A minibinder against the ribonuclease P protein component from Prevotellaceae

Target sequence: MATFTFRKPEHLCKQKEIEALFSAGSQSFTAYPLRATFKQVEPTTGPAVKVLLSVAKRRLHHAVDRNRAKRQLREAYRLQKHLLLQALPQDTAINIAFIWLAEKPIRSAKVMERMQTVLLRIADRVNHSNPAAAKPSEVAPHENEGCETV

Starting binder sequence: DDDDDEVDDDDDELERLFQRLMRLFQRFMRRFRRVARRGREGDDERARRIMKEDFDAIMRYADKNDILMDLLEMLLEIFDENGYFYYYLLQ

In the starting model, binder helices 1 and 3 covered a hydrophobic patch formed by target I18, F22 and L52. Helix 3 also met the target's basic K57–R59 loop, while the binder's acidic N-terminal loop ran along the target strand at S28–T30. All structures and effects on binding described here came from computation, not experiment.

Round 1. The binder bearing Q19V, D66Y and F79Y was predicted to hold the target less well than the starting design, and was dropped. Q19 had lain against target S23 and A24, D66 had formed a salt bridge with target R58, and F79 had covered target Q15 and I18. The variant could not be placed reliably, so the lost charge was only one possible cause.

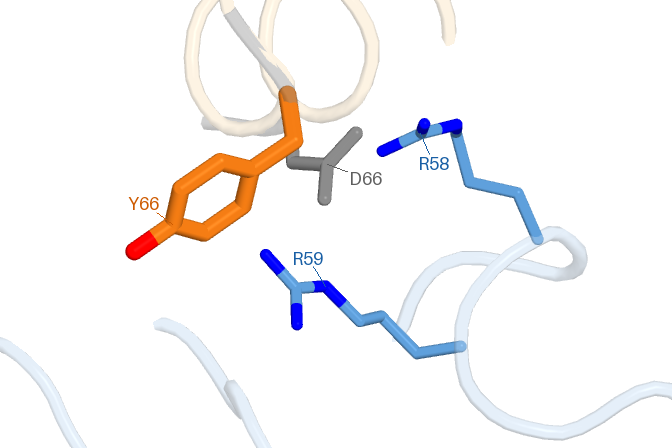
D66Y near target R58 and R59, with the old side chain gray, the new one orange and target residues blue. Throughout, dashed lines are the polar contacts of just the one model drawn; the text follows the consensus of the predictions, so the two can differ.

Round 2. Introduced together, D2E, D8E and Q26M were a predicted improvement for binding, and were kept. M26 still rested on target E19, without the glutamine's hydrogen bond. E8 lost a backbone hydrogen bond to target T30, and E2 made no lasting contact. These contacts did not explain the gain.

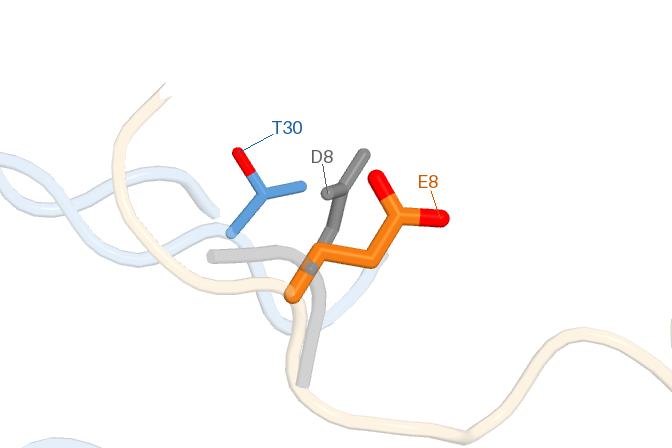
D8E beside target T30.

Round 3. The binder with D3E, E6L and D66P roughly matched the best design so far in predicted binding, and was not adopted. Positions 3 and 6 had little or no contact either way. Proline gave up the bonds to target R58 but removed a negative charge near target E103, and binder D9 gained contact with target F29, so the effects may have cancelled.

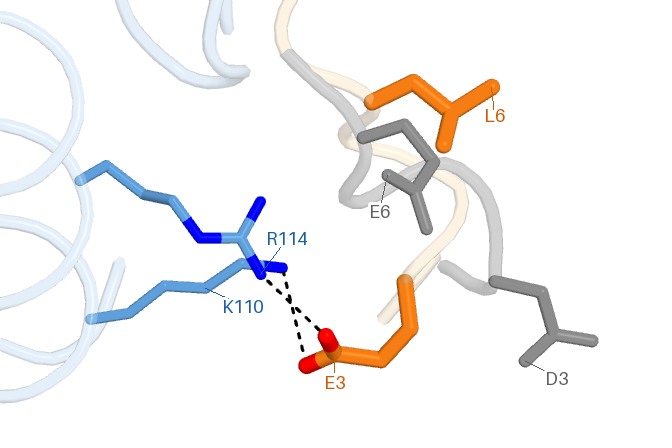
E6L and D3E with target K110 and R114.

Round 4. E6L, Q19H and M69E were expected to weaken binding greatly, and were discarded. Q19 had touched target S23 and A24, and M69 had leaned on target R58; no dependable pose emerged afterward. Since E6L had been tolerated in round 3, suspicion fell on the other two changes.

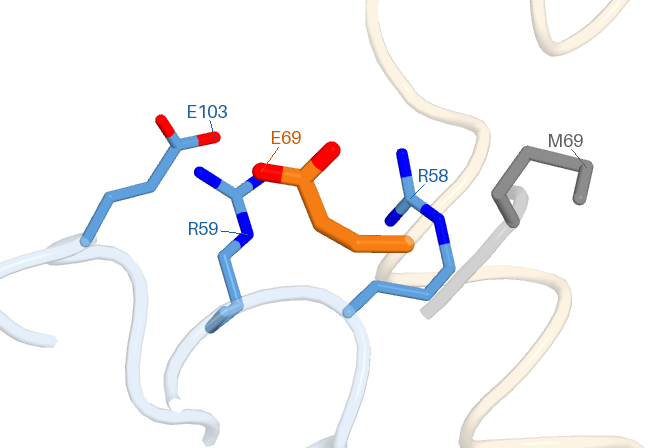
M69E with target R58, R59 and E103, the variant overlaid on the earlier design's pose.

Round 5. With D5E, D66P and D70S, the binder was predicted to stick far less well than the best design so far, which stood. Its placement was uncertain. D5 had only grazed target R114 and D66P had been tolerated before, so the likeliest cost was removing the D70 carboxylate that paired with target R58 and R59.

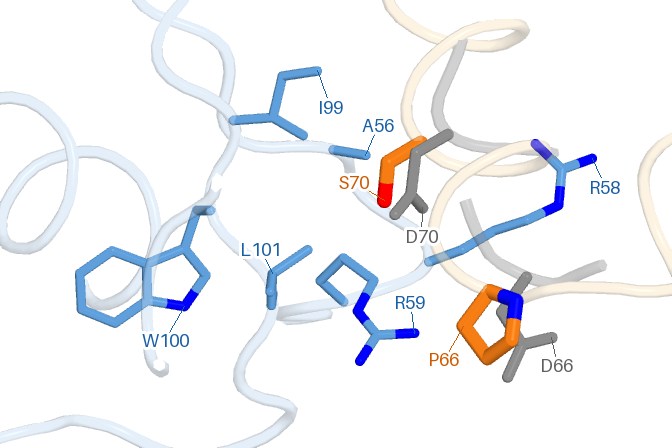
D70S and D66P among target A56, R58, R59 and I99–L101.

Round 6. M22Y and I78L were a large setback for modelled binding, and were rejected. M22 had sat against target E19 and F22, and I78 against target I18 and L52. A rigid ring or a differently branched chain may have fitted this patch poorly, but there was no trustworthy pose to check.

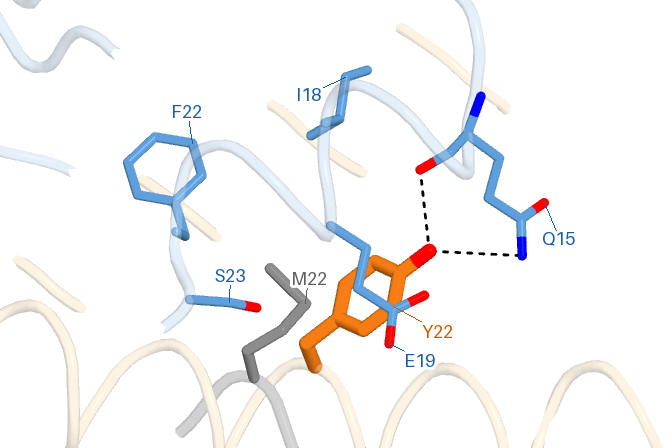
M22Y facing target I18, E19 and F22.

Round 7. The binder with Q19N, M22F and E73N fell far short of the best design so far in predicted binding, and was set aside without a clear pose. It again put a ring in M22's place beside target F22. It also shortened Q19, next to target S23, and replaced E73, which had hydrogen-bonded to the backbone of target K57 and R58. Any of these could have hurt.

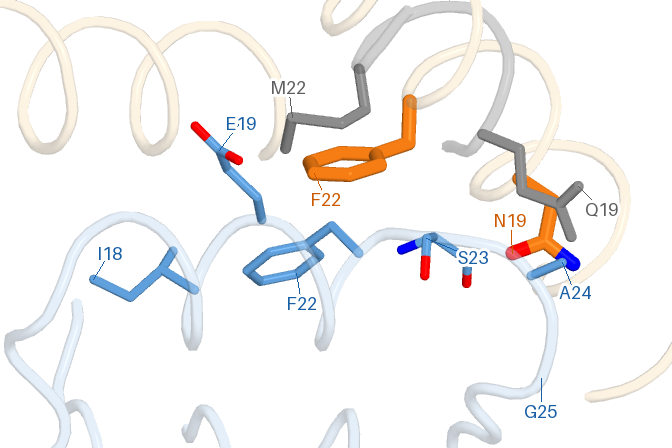
M22F and Q19N near target E19, F22, S23 and A24.

Round 8. L71V and I78V were expected to improve binding, and were carried forward. V71 stayed on target F22, while V78 kept target I18 but let go of target L52. Binder M74 gained contact with target I18, and binder D66 with target R58, suggesting that smaller side chains let helix 3 settle more snugly.

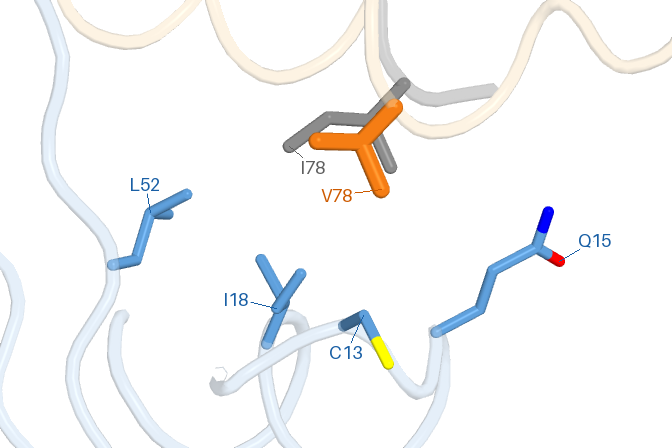
I78V with target C13, Q15, I18 and L52.

Round 9. The binder bearing D5E and E6L was computed to stick about as well as the best design so far, and did not replace it. The longer E5 formed a new salt bridge with target R114, while position 6 stayed peripheral. Exposed salt bridges often add little, because water competes for both charges.

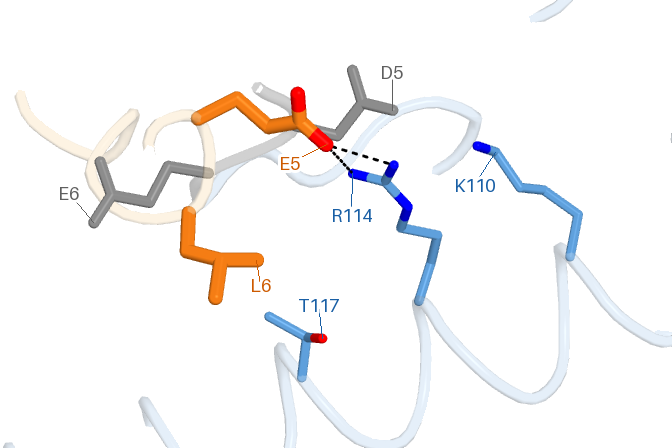
E6L and D5E near target K110, R114 and T117.

Round 10. D9E and D10T were about neutral for predicted binding, and were not kept. Both aspartates had merely brushed target S28. E9 now met target F29 and paired with target R121 and R125, while T10 hydrogen-bonded to target S28 and R35. The added contacts brought no clear benefit, perhaps partly because binder E81 lost its hydrogen bond to target Q15.

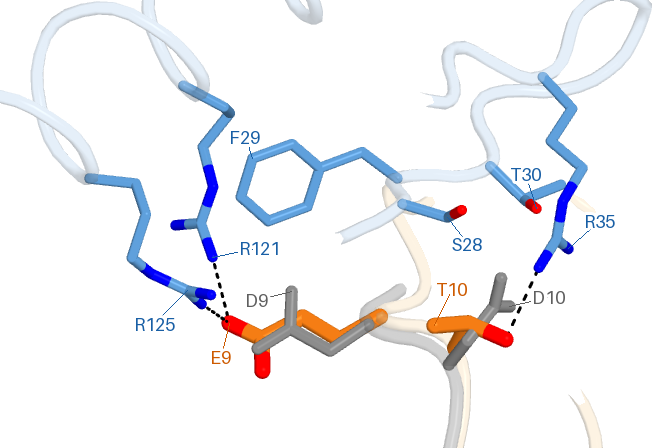
D9E and D10T with target S28–T30, R35, R121 and R125.

Round 11. The binder with E8D and M22L was predicted to greatly underperform the best design so far, and was dropped. Position 8 remained marginal, and L22 kept methionine's contacts with target E19 and F22 while adding target S23. The contacts offered no explanation, though branched leucine may have fitted less comfortably than flexible methionine.

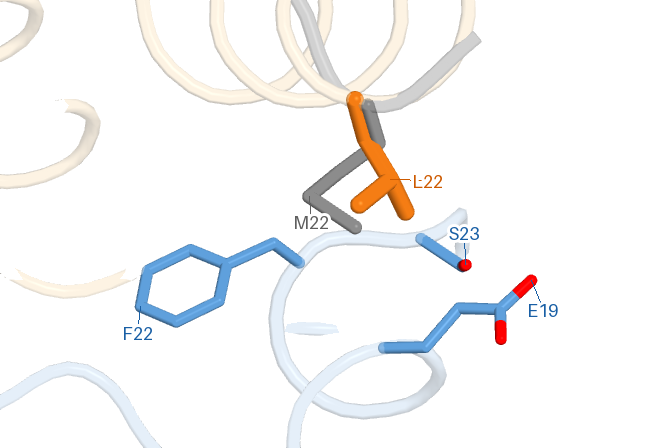
M22L against target E19, F22 and S23.

Round 12. D10Q, M22L and D70W were expected to weaken binding sharply, and were discarded. No reliable complex emerged. D10 had hardly touched the target, but D70 had paired with target R58 and R59 and rested on target I99. Bulky, uncharged tryptophan could not supply those salt bridges, although M22L may also have contributed.

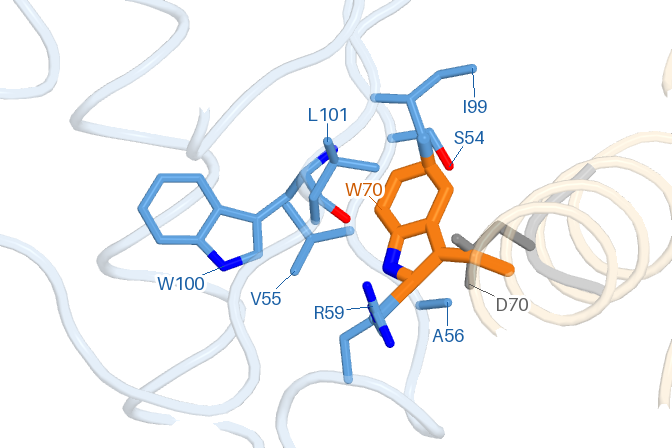
D70W among target S54, A56, R59, I99 and L101.

Round 13. Bearing D66P and I67A, the binder was predicted to stick better than the best design so far, and took its place. P66 gave up the bonds to target R58, and A67 kept only a trace of isoleucine's contact with target R35 and none with target L101. Meanwhile, binder D4 and E6 gained backbone hydrogen bonds to target R114, so the benefit may have come from a shift in seating.

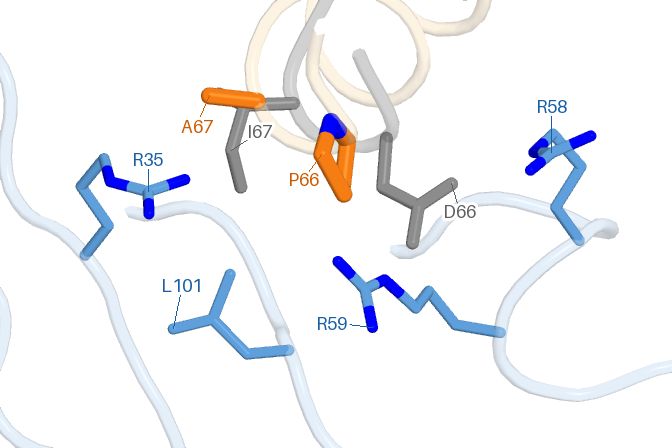
D66P and I67A with target R35, R58, R59 and L101.

Round 14. F18M and V71F were a large setback for computed binding, and were rejected. Both positions still touched target F22, but the binder's N-terminal loop lost backbone hydrogen bonds to target R114 and S28. Moving the ring from position 18 to 71 may have displaced the binder.

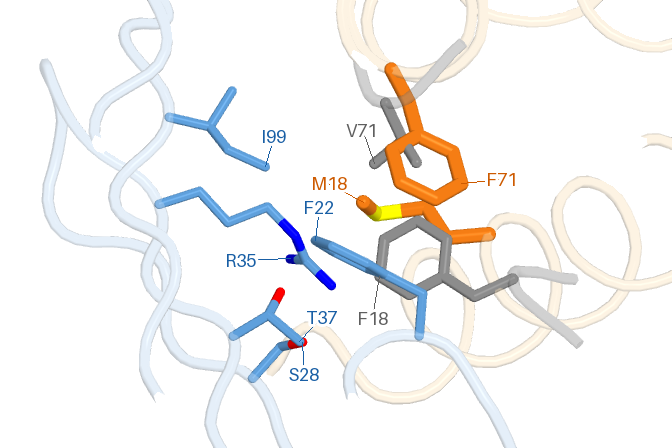
F18M and V71F around target F22, R35, T37 and I99.

Round 15. The binder with D3E and V71F was predicted to trail the best design so far by a wide margin, and was dropped. It had no convincing pose. D3 had made no steady contact and D3E had been tolerated in round 3, which pointed to excess bulk where V71 met target F22.

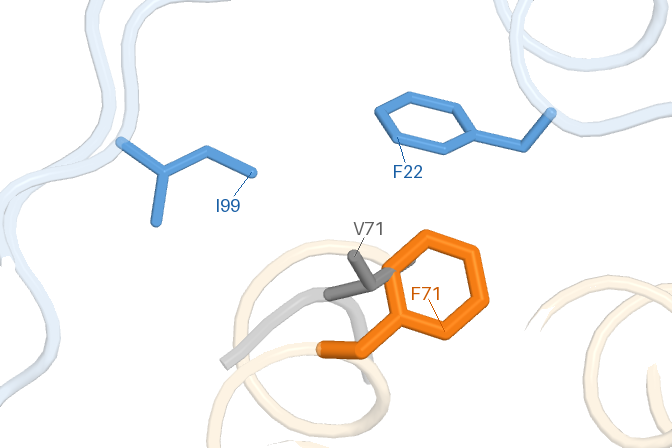
V71F beside target F22 and I99.

Round 16. D3E and E15L were expected to improve binding, and both were kept. Position 3 still had no stable partner. E15 had hydrogen-bonded to the backbone of target G25 and S26, whereas L15 lay against target S26 and Q27, possibly covering that surface without the cost of burying a charge. Nearby, binder D10 gained contacts with target S28 and F29.

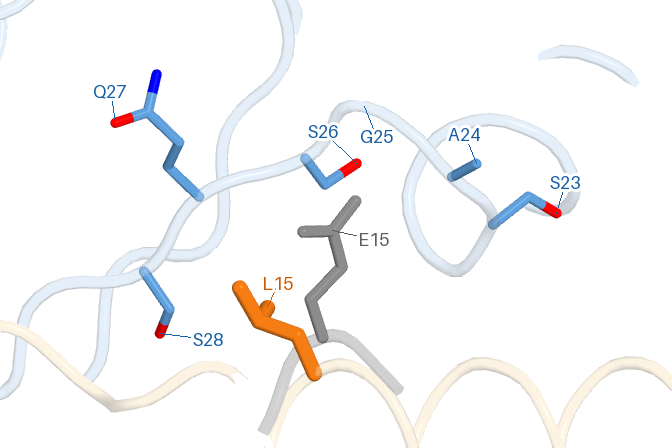
E15L along target S23–S28.

Round 17. The binder bearing E6L and V71F was modelled as sticking far less well than the best design so far, and was set aside. F71 still met target F22, but position 6 lost its backbone hydrogen bond to target R114, and binder V7, E8 and D9 lost contacts along target F29–A31. The loosened loop echoed round 14, though E6L could have shared the blame.

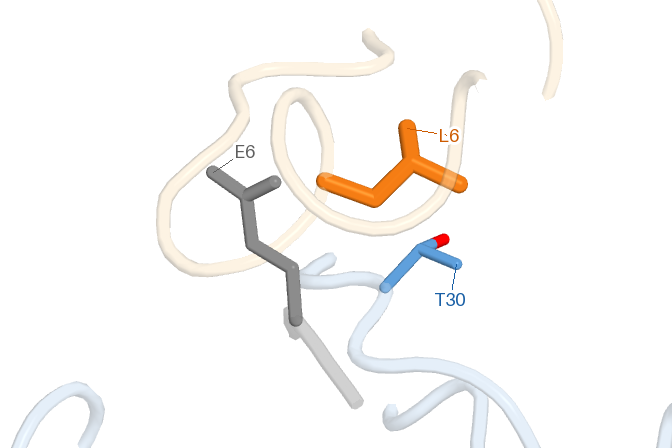
E6L near target T30, with the old binder overlaid on the new pose.

Round 18. Q19H and M69E were a setback for predicted binding, and were not kept. Both held their earlier contacts, with H19 adding a hydrogen bond to the backbone of target S23 and E69 a salt bridge to target R58. However, binder E73 lost its packing against target K57 and binder E77 its salt bridge to target K70, which may have outweighed the gains.

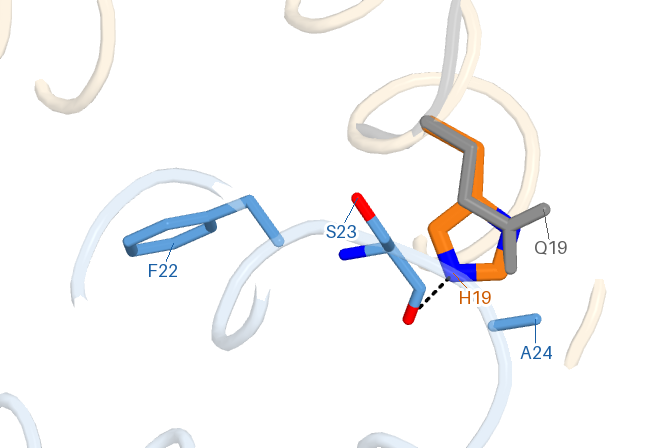
Q19H beside target F22, S23 and A24.

The best design overall came from round 16 and was predicted to bind far better than the start. It carried D2E, D3E, D8E, E15L, Q26M, D66P, I67A, L71V and I78V.

Final sequence: DEEDDEVEDDDDELLRLFQRLMRLFMRFMRRFRRVARRGREGDDERARRIMKEDFDAIMRYADKNPALMDVLEMLLEVFDENGYFYYYLLQ

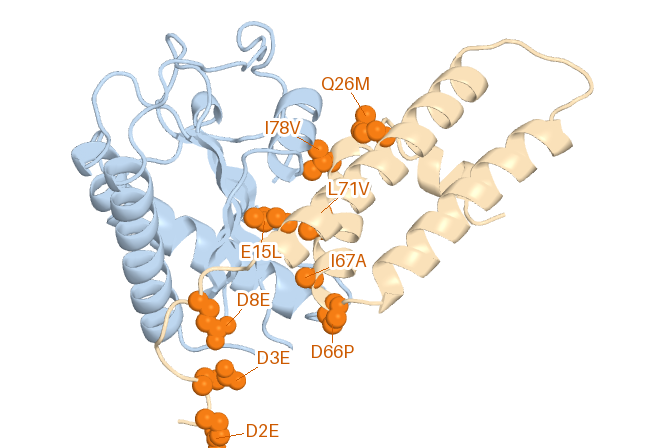
The final complex, with the target pale blue, the binder pale orange and side chains that differ from the start as orange spheres.

Because changes always came in groups, preferences at single positions remained inferences. The predictions favored a closely fitted hydrophobic face over target I18, F22 and L52, built from binder F18, M22, V71, M74, V78 and F79, with flexible methionine at 22 and small valines at 71 and 78. Around it, they favored acidic D70 and E73 at the target's basic loop, leucine at 15, the compact P66–A67 pair, and an acidic N-terminal loop whose backbone paired with target S28 and T30. They argued against phenylalanine at 71, rings or leucine at 22, uncharged replacements at 70, and Q19H combined with M69E. Extra salt bridges from the N-terminal loop brought no clear predicted gain.